Scientist: This site on mouse interleukin-17C mixes greasy and aromatic side chains with charged ones, many of them on loops. How does a small helical binder cover the nonpolar parts while accommodating the polar groups between them?

The target is: DPPSWGKPRSHRTLRCYSAEELSHGQAPPHLLTRSARWEQALPVALVASLEATGHRRQHEGPLAGTQCPVLRPEEVLEADTHERSISPWRYRIDTDENRYPQKLAVAECLCRGCINAKTGRETAALNSVQLLQSLLVLRRQPCSRDGTADPTPGSFAFHTEFIRVPVGCTCVLPRSTQ

The 63-residue starting binder is: SSEAARKSMIAFLRVVLAYLNAIVKKLESGNGSGLSKKERKEEIKEIKEEIKAVKKELAALEQ

Colleague: Both the structures and the binding effects are computed estimates, untested by experiment. The binder's first helix makes most of the contacts, with its Phe12 against target Asn98, Arg99, Tyr100, Leu138, Arg140 and Phe158. Its second helix brings glutamates up to target Arg37, Glu39 and Gln40. This design is our running best as we begin.

Scientist: Binder Ala22, in the first helix, rests on target Leu32, and binder Glu43, in the second, forms a salt bridge with target Arg37. Tell me whether A22E+E43R leaves binding better or worse.

Colleague: Far worse, by prediction, with no reliable bound pose. An arginine facing target Arg37 could turn attraction into repulsion, though this mutant doesn't separate the two changes.

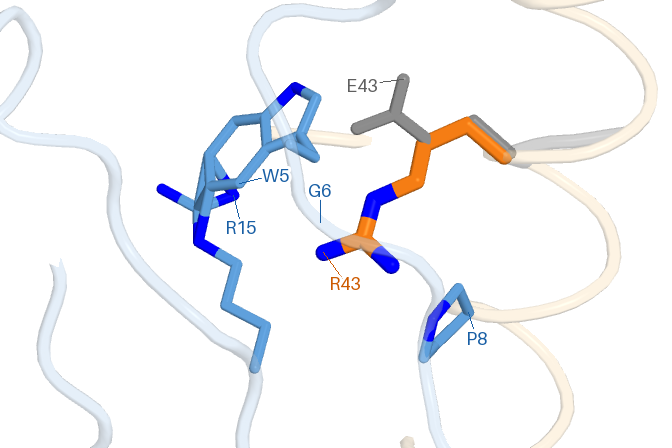
Close-up of E43R with the old binder laid onto the new pose, showing the old side chain in gray, the new in orange, and target Trp5, Gly6, Pro8 and Arg15 in blue. Throughout, dashed lines are the polar contacts of just the one model drawn; the description keeps to bonds found in a majority of the models.

Scientist: Binder Ala18, Ala22 and Glu46 touch target Ala27, Leu32 and Gln40, respectively. Does A18I+A22E+E46Q represent an improvement?

Colleague: No, predicted binding is about the same, so the starting design stays. Binder Ile18 meets target Gly25 and Ala27, binder Glu22 grazes target His30, and binder Gln46 keeps a hydrogen bond to target Gln40. Glutamate seems tolerable at position 22, which casts suspicion on E43R in the previous mutant.

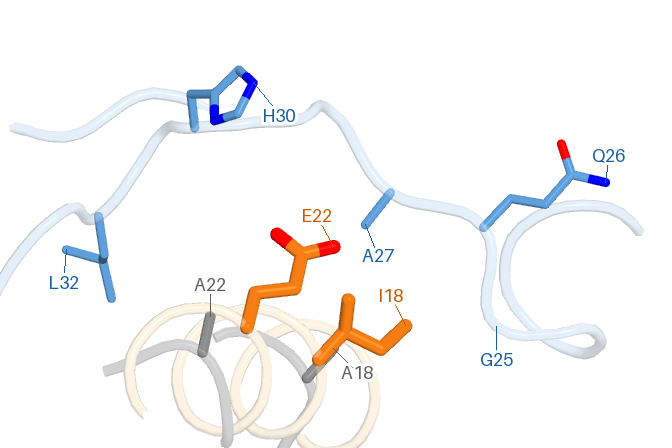
Close-up of A18I+A22E with target Gly25, Gln26, Ala27, His30 and Leu32.

Scientist: Binder Val15 sits against target Pro28 and Phe158, while binder Glu49 has no steady partner. Is V15W+E49R harmful or helpful to the complex?

Colleague: Harmful, in the model. The tryptophan also reaches target Ala27, Leu31 and Leu138, and the arginine skims target Glu39 and Gln40. But binder Phe12 loses target Leu138, and binder Met9 loses target Gln102. The bulky ring may gain its contacts at its neighbors' expense.

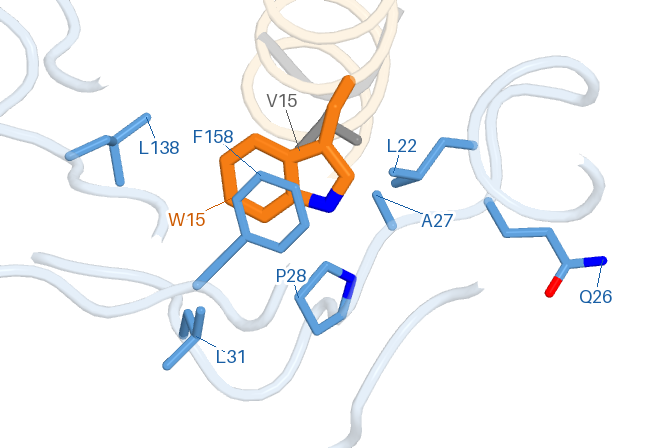
Close-up of V15W with target Ala27, Pro28, Leu31, Leu138 and Phe158.

Scientist: In the binder's first helix, Arg6 makes no lasting contact and Ile23 leans on target Ser35. Does R6K+I23Y make a better or a worse binder?

Colleague: A much worse one is predicted, and it cannot be placed with confidence. Since R6K keeps the charge at a position without contacts, I suspect that tyrosine is too large for position 23.

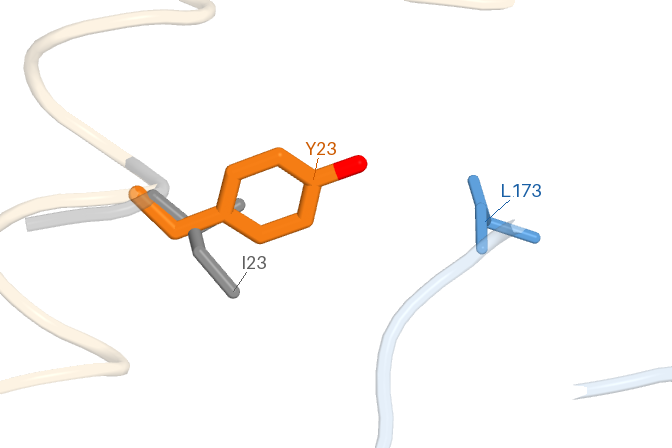
Close-up of I23Y with target Leu173, the old binder laid onto the new pose.

Scientist: Binder Met9 touches target Gln102, binder Ala22 touches target Leu32, and binder Lys26 brushes target Thr33. Binder Glu50 hydrogen-bonds to target Tyr100 and lies against target Glu39. Is M9E+A22E+K26M+E50A likely to gain or lose affinity?

Colleague: It is predicted to gain, and becomes the running best. Binder Glu9 hydrogen-bonds to target Gln102, binder Glu22 meets target His30, and binder Met26 covers target Leu32. Binder Ala50 hardly reaches target Tyr100, but the like-charge pairing with target Glu39 is gone. That relief and the methionine's nonpolar contact may outweigh the loss of binder Glu43's salt bridge, though no single change can be credited.

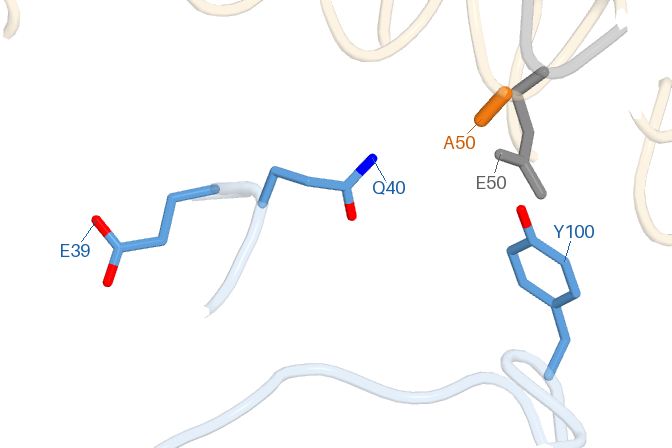
Close-up of E50A with target Glu39, Gln40 and Tyr100.

Scientist: Now binder Arg14 hydrogen-bonds to the backbone of target Ser23, binder Ala18 grazes target Ala27, and binder Glu22 rests on target His30. Does R14K+A18Q+E22A bind better or worse than the running best?

Colleague: Worse, as computed. The glutamine hydrogen-bonds to the backbone of target Gly25 and Ala27, but the lysine loses the bond to target Ser23 and the alanine scarcely meets target Leu32. Binder Val15 also leaves target Pro28. The new bonds apparently don't repay those losses.

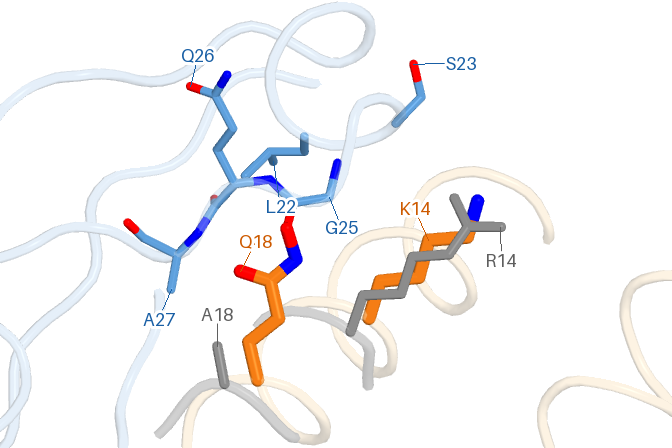
Close-up of R14K+A18Q with target Leu22, Ser23, Gly25, Gln26 and Ala27.

Scientist: Binder Ala11, Leu20 and Met26 lie against target Leu22, Tyr100 and Leu32, respectively. Is A11V+L20Y+M26F an improvement?

Colleague: No, a large predicted regression, with no dependable pose. All three changes add bulk to the contact face of the first helix, so crowding is plausible.

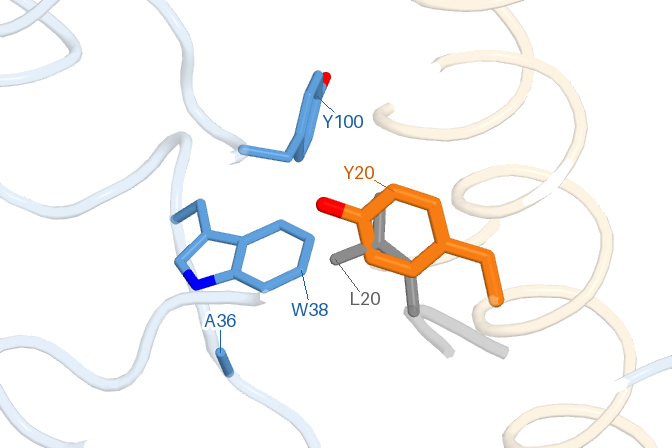
Close-up of L20Y with target Ala36, Trp38 and Tyr100.

Scientist: Binder Tyr19 sits among target Leu31, Leu32, Trp38, Leu138 and Thr160. Binder Leu58, in the second helix, has no steady contact. Is Y19F+L58I harmful or helpful?

Colleague: Helpful, by prediction, and both changes carry forward. The pose shifts, putting binder Phe19 against target Leu32, Tyr100, Leu136, Val137, Leu138 and Thr160, while binder Met26 gains target Trp38. Burying a hydroxyl without a partner is costly, so phenylalanine may suit this largely nonpolar patch better. Binder Ile58 has no steady contact either, though an indirect effect is possible.

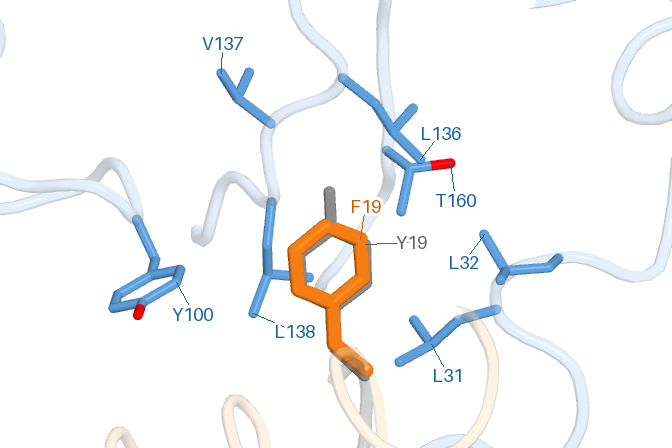
Close-up of Y19F with target Leu32, Tyr100, Leu136, Val137, Leu138 and Thr160, the old binder laid onto the new pose.

Scientist: Binder Val16 and Leu20 both press on target Tyr100. Gly32, in the binder's loop, brushes target Trp38, and binder Glu49 lacks a steady partner. Would V16K+L20V+G32Y+E49F make a better or a worse binder?

Colleague: A far worse one, according to the model, which settles on no clear placement. Lysine at position 16 may bury a charge where space is tight, but any of the four changes could contribute.

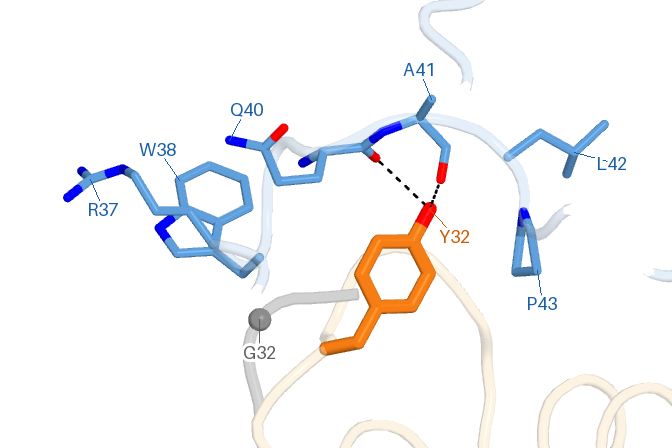
Close-up of G32Y with target Arg37, Trp38, Gln40, Ala41, Leu42 and Pro43, the old binder laid onto the new pose.

Scientist: Binder Ser2 has no regular contact, binder Val16 touches target Tyr100, and binder Ala18 just reaches target Ala27 and Leu31. Assess whether S2K+V16A+A18I gains or loses affinity.

Colleague: It is expected to gain, making it the running best. The pose shifts again. Binder Ala16 still touches target Tyr100, binder Ile18 rests on target Leu31, and binder Val15 gains target Leu138, while the lysine finds no steady partner. Less bulk at 16 and more at 18 may seat the helix better, although A18I brings no gain in its earlier combination.

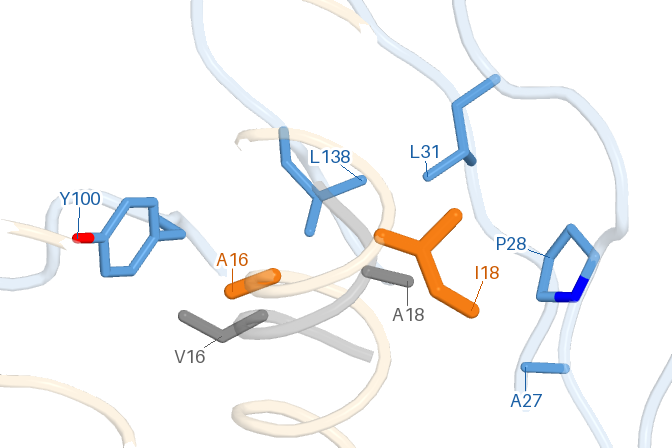
Close-up of V16A+A18I with target Ala27, Pro28, Leu31, Tyr100 and Leu138.

Scientist: Binder Ser8 hydrogen-bonds to target Arg140. Binder Glu22 now lies along target His30, Leu31 and Leu32, hydrogen-bonding to the backbone of both leucines. Binder Glu43 and Ile47 contact target Trp38, the glutamate with a hydrogen bond. Does S8D+E22Q+E43R+I47T leave binding better or worse?

Colleague: Much worse in the prediction, without a trustworthy pose. Altering three hydrogen-bonding residues and a nonpolar contact together probably removes too much support.

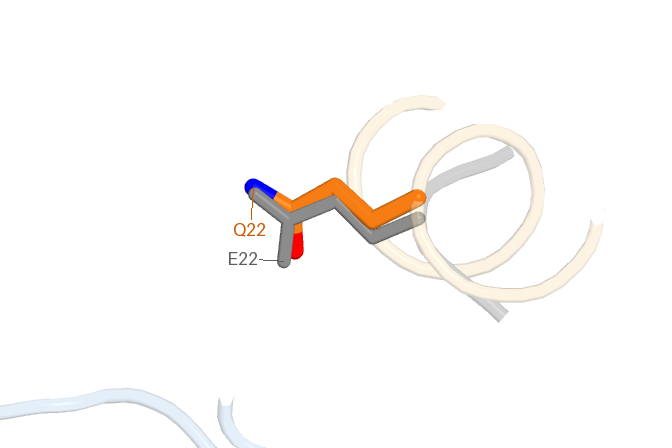
Close-up of E22Q, with the old binder laid onto the new pose and no target residue drawn.

Scientist: Binder Ile18 touches target Leu31, binder Phe19 covers the patch around target Leu136 to Leu138, and binder Glu22 holds the target's loop backbone. Does I18A+F19Y+E22A improve binding?

Colleague: No, the computed result is a large regression. In a shifted pose, binder Tyr19 contacts only target Leu31 and Thr160. Binder Ala18 and Ala22 touch target Ala27 and Leu32, respectively, and the backbone hydrogen bonds are gone. The hydroxyl may keep the ring off the target's strand just as the grip on the loop weakens.

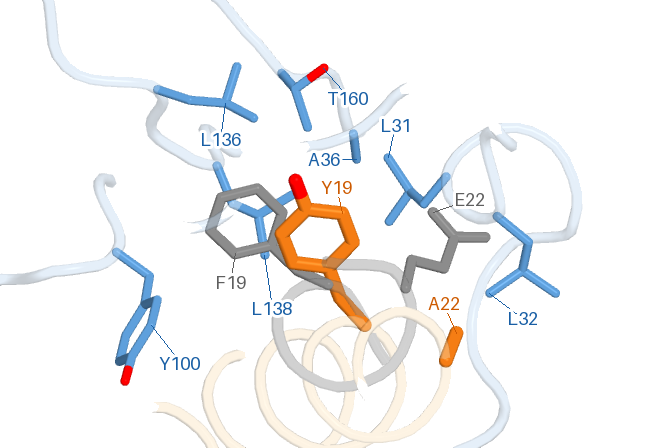
Close-up of F19Y+E22A with target Leu31, Leu32, Tyr100, Leu136, Leu138 and Thr160.

Scientist: Binder Leu20 and Val54 contact target Tyr100, binder Ile23 contacts target Trp38, and Ser33 in the binder's loop skims target Arg37 and Trp38. Is L20M+I23V+S33Y+V54M harmful or helpful?

Colleague: Harmful, as modeled. Both methionines keep target Tyr100, and the tyrosine lies against target Trp38, Gln40, Ala41 and Leu42, adding a hydrogen bond between backbones. However, binder Val23 loses target Trp38, and binder Ala11 loses target Leu22. Packing along the first helix may matter more than new loop contacts, though the contacts alone don't settle it.

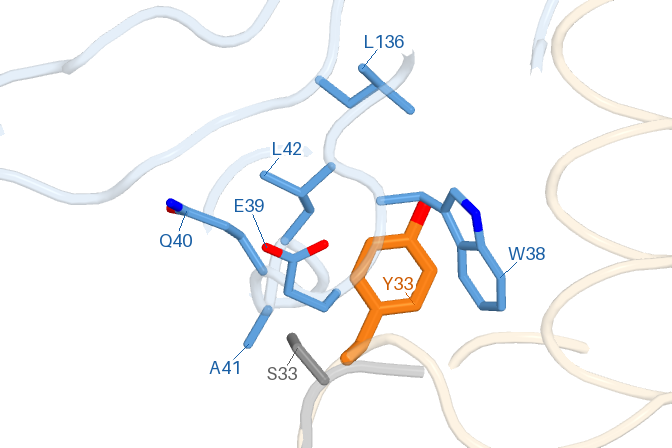
Close-up of S33Y with target Trp38, Glu39, Gln40, Ala41 and Leu42, the old binder laid onto the new pose.

Scientist: Binder Ser8 bonds to target Arg140, binder Ala16 meets target Tyr100, and binder Ser33 lightly touches target Arg37 and Trp38. Does S8Q+A16V+S33Y turn this into a better or a worse binder?

Colleague: A far worse one is predicted, with its placement uncertain. Valine at 16 and tyrosine at 33 each allow a defined pose in other designs, so the longer side chain at 8, or the combination, may be responsible.

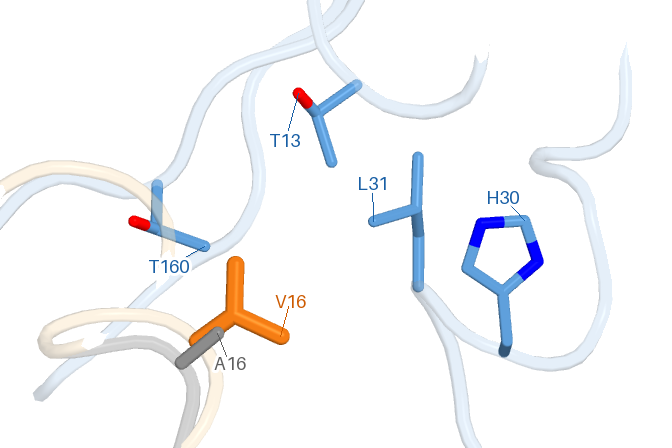
Close-up of A16V with target Thr13, His30, Leu31 and Thr160, the old binder laid onto the new pose.

Scientist: Take binder Ser8 on target Arg140, binder Phe19 on the nonpolar patch, and binder Glu43 and Ile47 on target Trp38. Is S8Y+F19Q+E43N+I47W likely to gain or lose affinity?

Colleague: It is expected to lose a great deal, and no convincing pose emerges. Polar glutamine is probably a poor substitute for a ring among leucines, and the two new aromatics may add crowding.

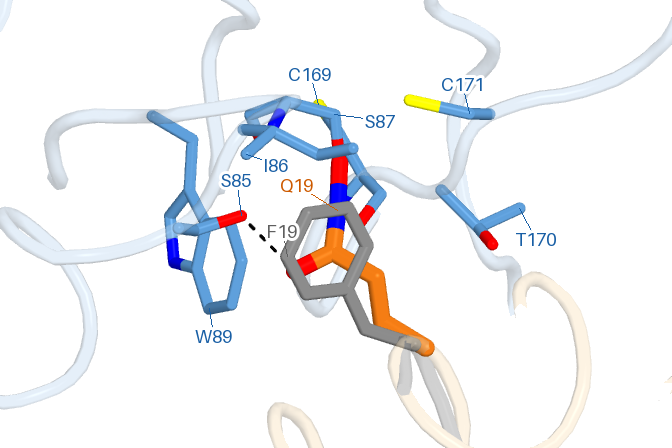
Close-up of F19Q with target Ser85, Ile86, Ser87, Trp89 and Thr170, the old binder laid onto the new pose.

Scientist: Binder Glu22 bonds to the backbone of target Leu31 and Leu32, binder Ile47 rests on target Trp38, and binder Ala50 grazes target Tyr100. Tell me whether E22A+I47T+A50Q binds better or worse.

Colleague: Worse, by prediction. The glutamine hydrogen-bonds to target Tyr100 and touches target Leu46, but the threonine has no steady contact and the alanine meets target Trp38 instead of the leucines. Binder Val15 and Ile18 also lose target Pro28 and Leu31, respectively, suggesting that binder Glu22 helps hold that loop against the helix.

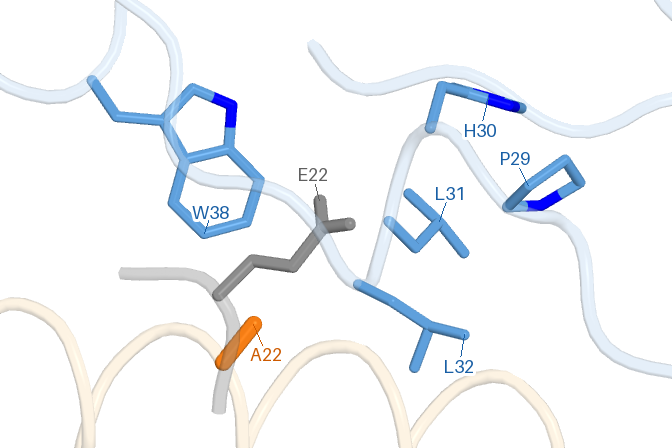
Close-up of E22A with target Pro29, His30, Leu31, Leu32 and Trp38.

Scientist: Binder Glu9 hydrogen-bonds to target Gln102, and binder Met26 lies on target Arg37 and Trp38. Binder Phe19 and Glu22 hold the target's nonpolar patch and loop backbone. Does E9M+F19Y+E22A+M26K represent an improvement?

Colleague: No, a large regression in predicted binding. Binder Met9 touches target Glu97 and Gln102, binder Lys26 moves to target Leu32, and binder Ala22 hardly reaches that leucine. Binder Tyr19 gains target Leu31 and Trp38 but loses target Leu32, Tyr100, Leu136 and Val137. Both mutants pairing F19Y with E22A fall further than those with E22A but no F19Y, which hints that the hydroxyl matters, though their other changes differ.

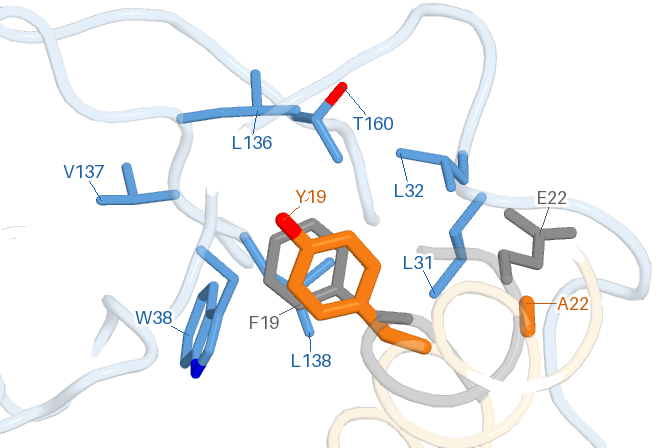
Close-up of F19Y+E22A with target Leu31, Leu32, Trp38, Leu136, Val137, Leu138 and Thr160.

Scientist: Which design is best overall?

Colleague: The one combining M9E+A22E+K26M+E50A, Y19F+L58I and S2K+V16A+A18I. It is predicted to bind far better than the start, with a confidently modeled interface.

Its sequence is: SKEAARKSEIAFLRVALIFLNEIVKMLESGNGSGLSKKERKEEIKEIKEAIKAVKKEIAALEQ

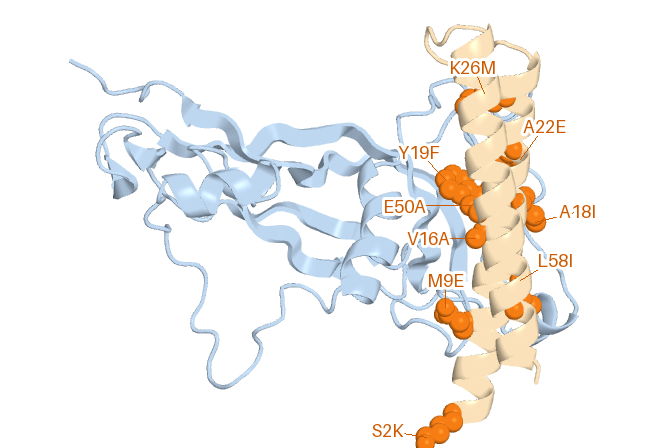
The whole final complex, with the target in pale blue, the binder in pale orange and the side chains that differ from the start as orange spheres.

Scientist: So what does this target want from a binder?

Colleague: The predictions favor a closely fitted nonpolar face on the first helix. Binder Phe12 and Phe19 form its center, both reaching target Tyr100 and Leu138. Around them, binder Val15 and Ile18 meet target Leu31, and small binder Ala11 meets target Leu22. Binder Ala16 and Leu20, with Val54 from the second helix, rest on target Tyr100, while binder Ile23, Met26, Leu27, Glu43 and Ile47 gather around target Trp38.

Polar groups are favored where they have partners: binder Ser8 with target Arg140, binder Glu9 with target Gln102, and binder Glu22 with the backbone of target Leu31 and Leu32. Alanine at binder position 50 avoids placing an acid beside target Glu39.

On the binder, the predictions lean against tyrosine or glutamine at 19, large aromatics at 15, 20 or 23, lysine at 16, arginine at 43, and giving up Ser8 or Glu22. Every mutant combines several changes, so each of these preferences remains an inference.